# A nanobody against Ferredoxin-3, side chain by side chain

The target, Ferredoxin-3 from Desulfitobacteriaceae (possibly one domain of it): MIDCRTFGGFSWTPLYVETIDKDKCFGCGRCVKLCVQKCLGLESFEDDEGTERHVAVIVSKDQCIGCQSCGSVCVRKAHTFKAKSA

The starting nanobody: QVQLVESGGGLVQAGGSLRLSCAASGSITHIVEMGWYRQAPGKQRELVAAIYSRGIIEYADSVKGRFTISRDNAKNTVYLQMNSLKPGDTAVYYCNLDLLRYYYIYEYWGQGTQVTVSS

Predicted complex (target, then binder):
């Protein structure tokens, strides 16, 4: 178990991005822009009607620090998070 | 290569209306988002309204029912109709365009236009 502290010494637990629900995501890009570790990106594809869609994807999980800000900014609550095993 | 031209700001009395326009030109492909943000003195820039791909629209809670965003896709132009303006709406309003290149989003911003609502 990873034990992290704020500047004031309060404990918090990193929860690392696990999945992004493509059915909930409408491709706003907010989480991608927010992630300073550059763990996330957008992919573009066409739906069945030929309309371009965007969806957030995890492009570099190894860089995730477990801050969960991507989930906090997501109005669709598309992200899941998981602790690292100790 | 990408330019944003804003218009429509100004001074208005409380209860009045303004319409902002922003025309995007240049290499405009793979639009993620076109929208409006605002920043009042001493505050962080905040979303006002945005149109995402597939026409999904988001408004800040503070402007719902008063502001309407729309887009003319043929002209790559986004509009913000601002009704029932309040002194608290006073801010610099910025046009924003986000384009997707590979996995990454490139942000483009207008110069900003002042909106002042007198009490």
């Amino acid at each position: 178990m990873i034990d992290c502290r704020t500047f004031g010494g309060f404990s918090w637990t990193p929860l690392y991005v696990e999945t992004i629900d493509k059915d909930k995501c409408f491709g706003c890009g907010r989480c991608v822009k927010l992630c300073v570790q550059k763990c996330l990106g957008l992919e573009s594809f066409e739906d069945d009607e030929g309309t371009e869609r965007h969806v957030a994807v995890i492009v570099s999980k190894d860089q995730c620090i477990g801050c969960q800000s991507c989930g906090s900014v997501c109005v669709r609550k598309a992200h899941t998070f998981k602790a690292k095993s100790a | 290569q990408v330019q944003l031209v804003e218009s429509g700001g100004g001074l208005v009395q409380a209860g009045g209306s303004l319409r902002l326009s922003c025309a995007a030109s240049g290499s405009i492909t793979h639009i993620v988002e076109m929208g409006w943000y605002r920043q009042a003195p001493g505050k962080q820039r905040e979303l006002v309204a945005a149109i995402y791909s597939r026409g999904i629209i988001e408004y800040a809670d503070s402007v719902k029912g008063r502001f309407t965003i729309s887009r003319d896709n043929a002209k790559n132009t986004v509009y913000l109709q601002m009704n029932s303006l309040k002194p608290g709406d006073t801010a610099v309003y910025y046009c924003n365009l986000d384009l997707l290149r590979y996995y990454y989003i490139y942000e483009y911003w207008g110069q900003g236009t002042q909106v002042t609502v007198s009490s």

The site took in the target's F26–G29 loop, the helix bearing R30, V32 and K33, the strands G41–F45 and E52–H54, and a loop holding V75 and R76. Numbering is sequential along each chain and follows no antibody scheme.

The structures were generated by a model and the binding effects predicted from them, so nothing here was measured. Each variant was built on the template, the best design up to that point, and compared with it.

## The CDR2 and CDR3 loops

The first variant changed S to D at position 53 and E to L at position 58, both in CDR2. It was predicted to bind far more tightly and became the template. The starting nanobody could not be placed reliably on the target. Now D53 lay against target R53 and hydrogen-bonded to the backbone and side chain of target H54, while L58 touched target F26. Aspartate suits hydrogen-bond donors and leucine suits an aromatic ring, but neither change can take the credit alone.

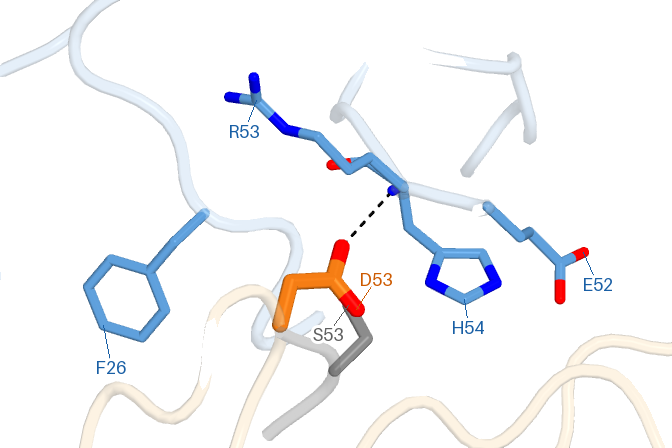
S to D at position 53 near target F26, E52, R53 and H54, with the old side chain gray, the new one orange and the target blue. Here and below, any dashes link polar atoms that lie close in one sampled model; only those that persist from model to model count as bonds in the text.

Y to R at position 104, in CDR3, left predicted affinity about the same. Neither side chain held a lasting contact with the target. Binder L58 picked up target V75, but the template stayed.

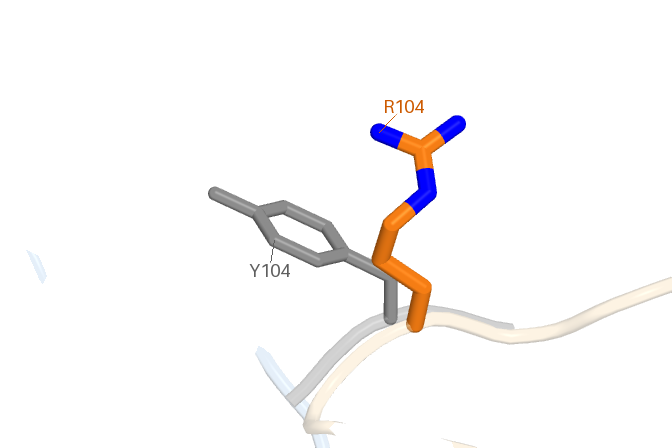
Y to R at position 104, with no target residue close enough to draw.

With R to Y at position 54, predicted affinity was higher, and the change was kept. The arginine had rested against target R53, putting like charges together. Tyrosine kept that contact and also reached target F26, although binder L58 loosened its hold on that ring. Relief of repulsion and added aromatic contact probably both helped.

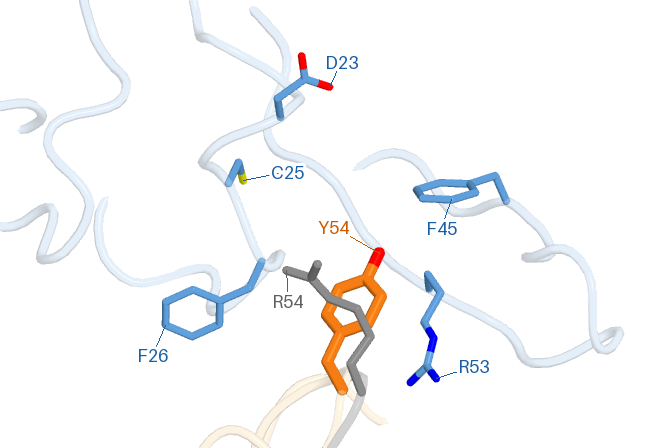
R to Y at position 54, with target residues including F26, F45 and R53.

The variant with L to K at position 58 was predicted to bind far more weakly. Leucine had only grazed target F26 and R30, yet with lysine the nanobody could no longer be placed reliably. A positive charge may be unwelcome so near target R30.

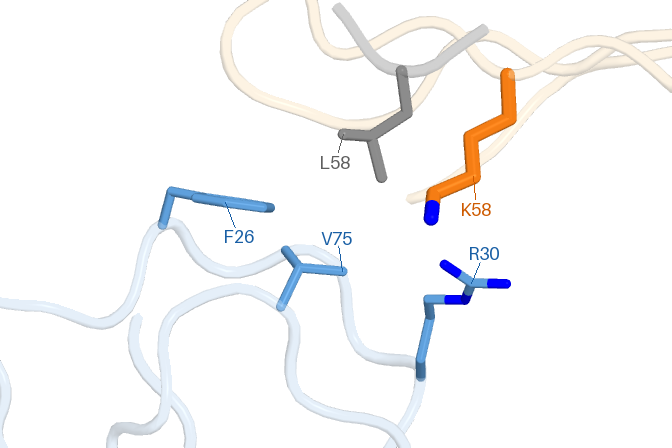
L to K at position 58, with target F26, R30 and V75.

Next came D to N at position 53 together with L to V at position 100, and predicted affinity was far lower. Asparagine kept a hydrogen bond to target H54, but it left target R53 and traded the backbone bond with H54 for one with target E52. Valine touched target L42, as leucine had. New contacts from binder I31, Y54 and L58 did not compensate. Losing the negative charge beside target R53 is a plausible cause, though the shorter valine may also have mattered.

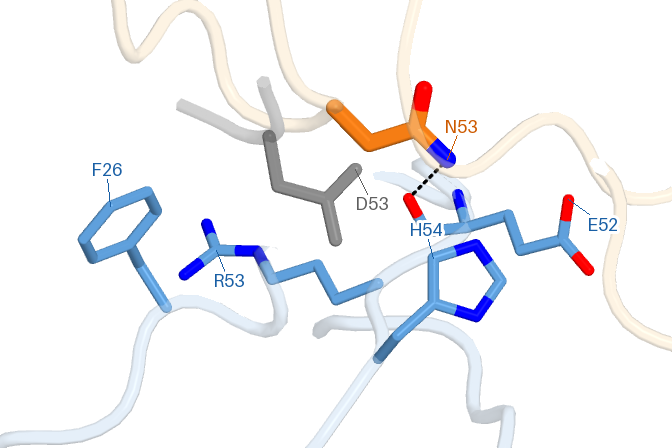
D to N at position 53, with target F26, E52, R53 and H54.

L to F at position 58 made little difference to predicted affinity, so leucine stayed. The ring settled against target F26, R30 and V75, a fuller fit than leucine's. Taken with the lysine result, this suggested that hydrophobic character mattered more here than size.

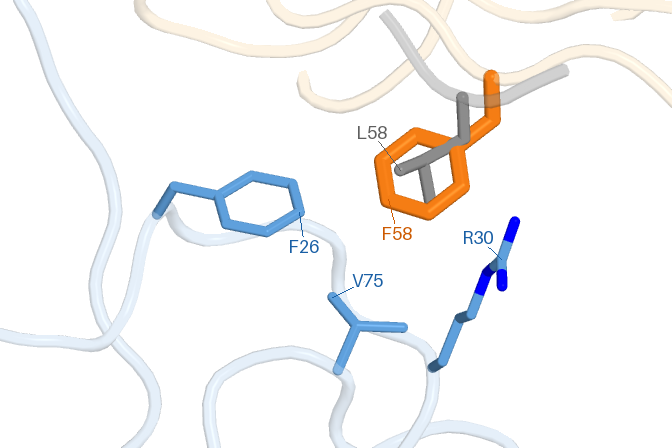
L to F at position 58, with target F26, R30 and V75.

After L to M at position 100, the nanobody was predicted to bind about as tightly as before. Flexible methionine reached beyond target L42 to E43, S44 and H54. Leucine apparently covered this surface well enough, and it was retained.

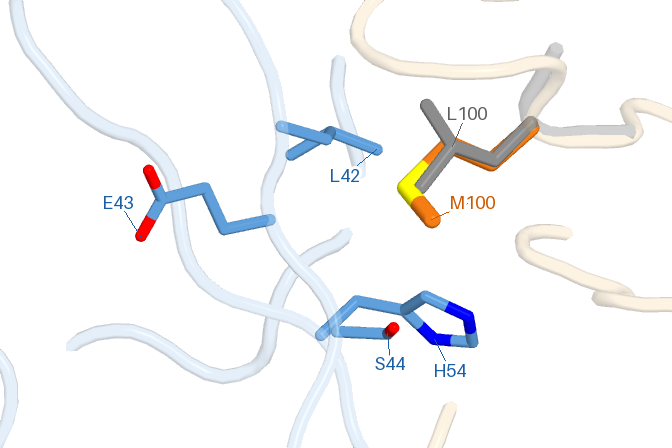
L to M at position 100, with target L42, E43, S44 and H54.

## CDR1 and the target's strands

Changing H to S at position 30 gave higher predicted affinity and a new template. Histidine had leaned on target E52 and hydrogen-bonded to it. Serine hydrogen-bonded to both E52 and H54 of the target, perhaps because a small hydroxyl fitted between them more easily than a ring.

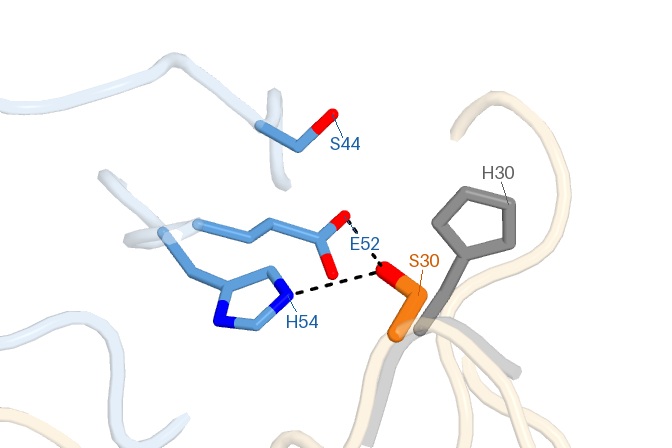
H to S at position 30, with target S44, E52 and H54.

## Along CDR3

A variant combining R to K at position 101 with Y to R at position 104 had much the same predicted affinity and was not kept. Position 101 stayed free of the target, while R104 came near the like charge of target K38. Binder Y103 gained a backbone-to-backbone hydrogen bond with target L42, with no net benefit.

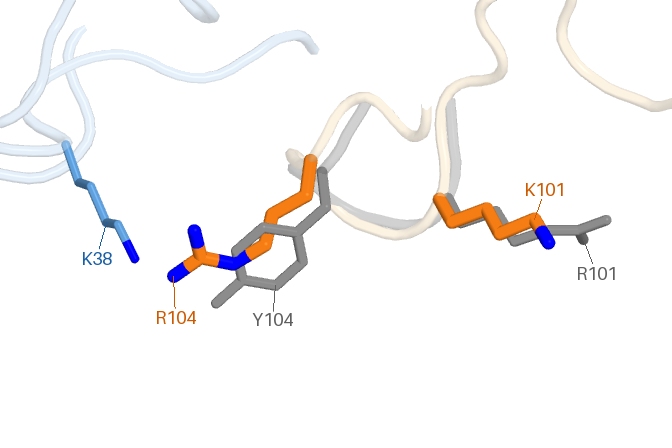
Y to R at position 104 and R to K at position 101, with target K38.

Predicted affinity was essentially unchanged by L to I at position 99. Neither isomer engaged the target consistently, so moving the side chain's branch point presumably had little to affect. Leucine stayed.

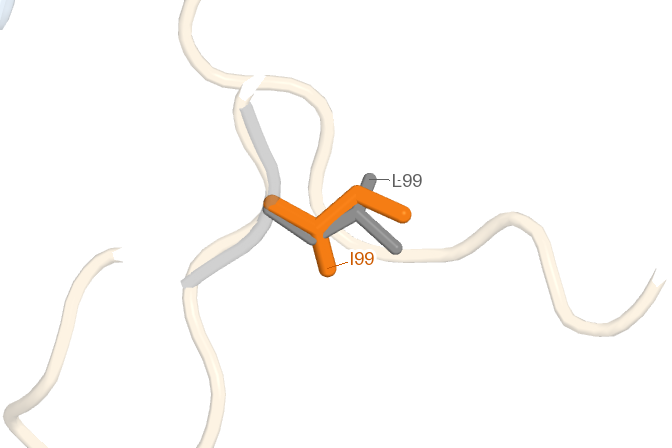
L to I at position 99, with no target residue close enough to draw.

R to K at position 101, tried alone, was predicted to bind about as well as the template. It preserved the charge at a position with no regular partner on the target, and it was not carried forward.

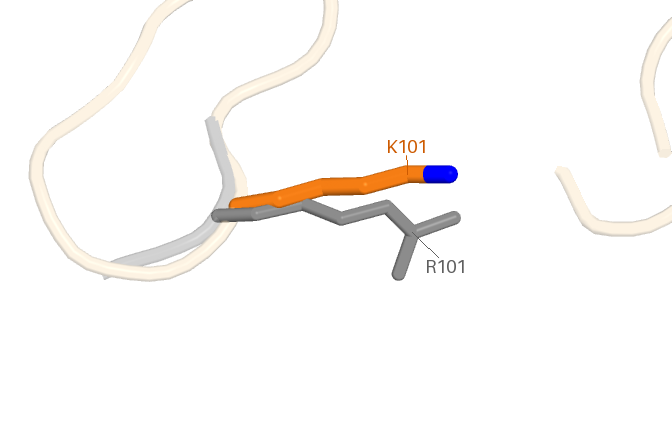
R to K at position 101, with no target residue close enough to draw.

Pairing Y to R at position 104 with Y to D at position 106 left predicted affinity roughly level. Neither tyrosine had held the target, and nor did the aspartate. R104 again approached target K38, and the backbone bond between binder Y103 and target L42 reappeared. The template kept both tyrosines.

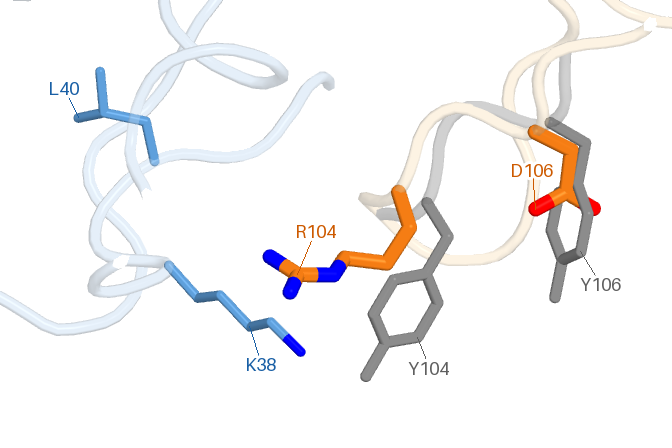
Y to R at position 104 and Y to D at position 106, with target K38 and L40.

## Around target F26 and H54

With Y to N at position 54, the nanobody was predicted to bind more weakly. Asparagine still touched target R53 but lost F26. Since it was uncharged too, tyrosine's advantage probably came at least partly from its ring, beyond simply removing arginine's charge.

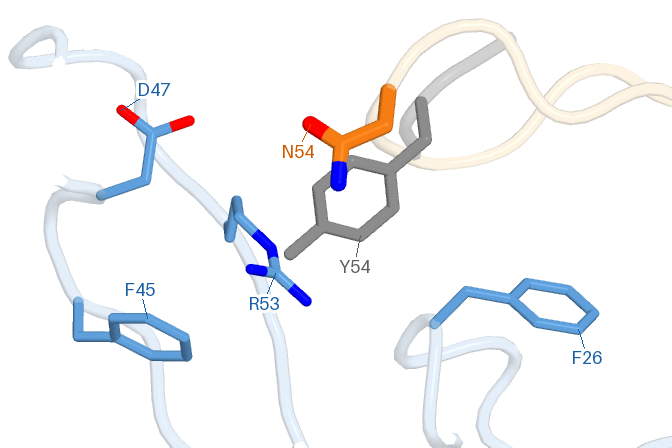
Y to N at position 54, with target F26, F45, D47 and R53.

S to R at position 30 lowered predicted affinity. Arginine lay along target E52, formed a salt bridge with it and hydrogen-bonded to target S44, but gave up serine's bond to target H54. Histidine had lacked that bond as well, suggesting that a compact link between target E52 and H54 was worth more than a charge pair.

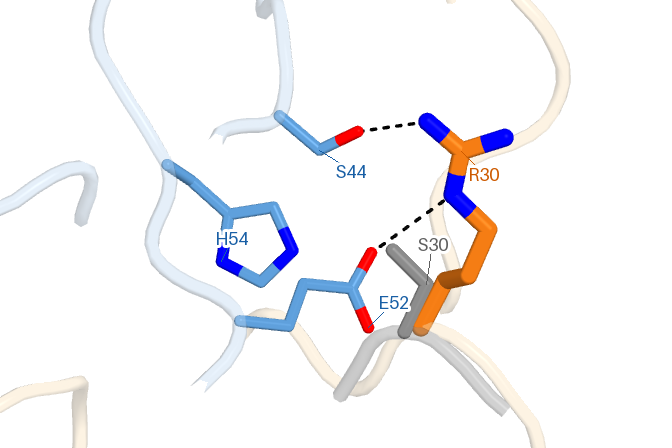
S to R at position 30, with target S44, E52 and H54.

The variant carrying S to W at position 30 and V to K at position 32 was predicted to bind far more weakly. Tryptophan rested on target E52 and H54 without serine's hydrogen bonds. Valine had nestled against target C28, L42 and H54. Lysine still touched C28 and L42, and hydrogen-bonded to H54 and the backbone of target G27.

Binder D98 and Y103 gained contacts, but CDR2 suffered: Y52 lost target F26, and D53 lost target R53 and its bond to the H54 backbone. Added bulk, or a charge on a hydrophobic patch, may have displaced the nanobody, but the two changes could not be separated.

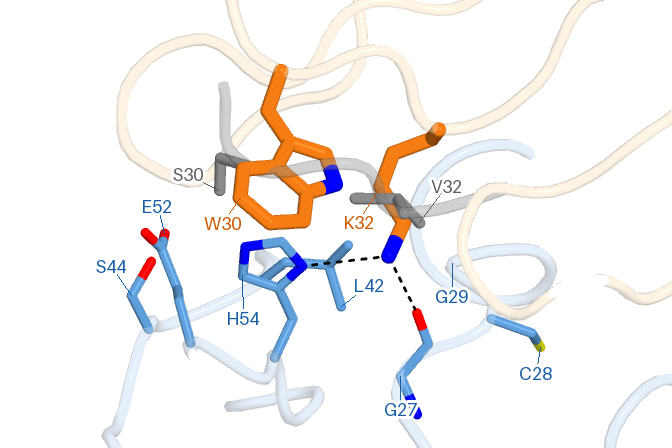
V to K at position 32 and S to W at position 30, with target residues including C28, L42, E52 and H54.

For Y to G at position 52, predicted affinity was lower. Tyrosine had covered target F26 and C28, and glycine left no side chain to do so. Binder V32 also lost target C28. A new salt bridge from binder E33 to target R30 and the Y103 backbone bond to target L42 apparently could not replace that packing.

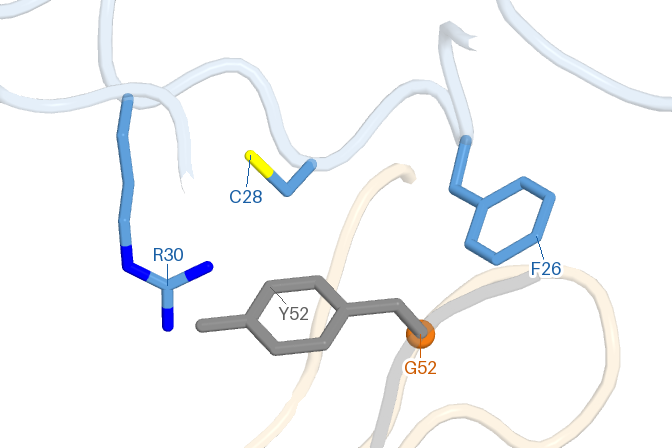
Y to G at position 52, with target F26, C28 and R30.

## The interface as a whole

The best design overall carried S30, D53, Y54 and L58. It was predicted to bind far more tightly than the start, with moderate confidence in the modelled interface.

Its sequence: QVQLVESGGGLVQAGGSLRLSCAASGSITSIVEMGWYRQAPGKQRELVAAIYDYGIILYADSVKGRFTISRDNAKNTVYLQMNSLKPGDTAVYYCNLDLLRYYYIYEYWGQGTQVTVSS

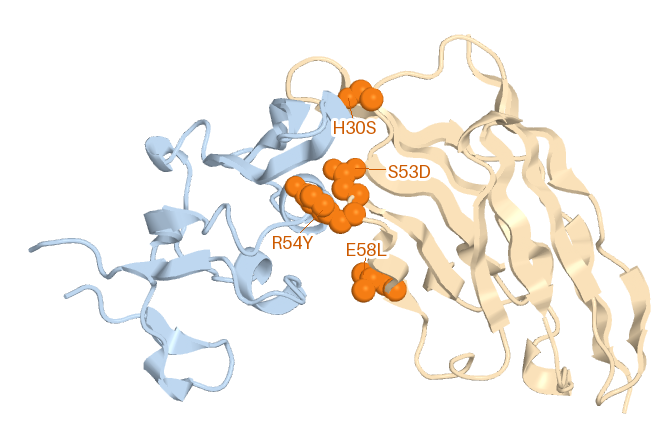
The final complex, with the target pale blue, the nanobody pale orange and side chains that differ from the start as orange spheres.

The predictions favored a hydrophobic cover for the region around target F26, C28 and V75: aromatic rings at binder positions 52 and 54, and leucine or phenylalanine at 58, with I56 alongside. Against the target's E52–H54 strand, they favored short hydrogen-bonding side chains, namely serine at 30 and probably aspartate at 53.

Binder V32 and L100 covered target L42 and H54, and methionine served about equally at 100. In CDR3, Y103 touched target E43, I105 lay against the helix and L42, and D98 and E107 formed salt bridges with target K33, though these four positions were never varied. Positions 99, 101, 104 and 106 tolerated the changes tried.

The predictions argued against positive charge at binder positions 54 and 58, large side chains at 30, and removing the rings at 52 or 54. Lysine at 32 was suspect, though never tested alone. Extra contacts did not by themselves raise predicted affinity, and the favored designs kept both the cover on target F26 and the hydrogen bonds to target H54.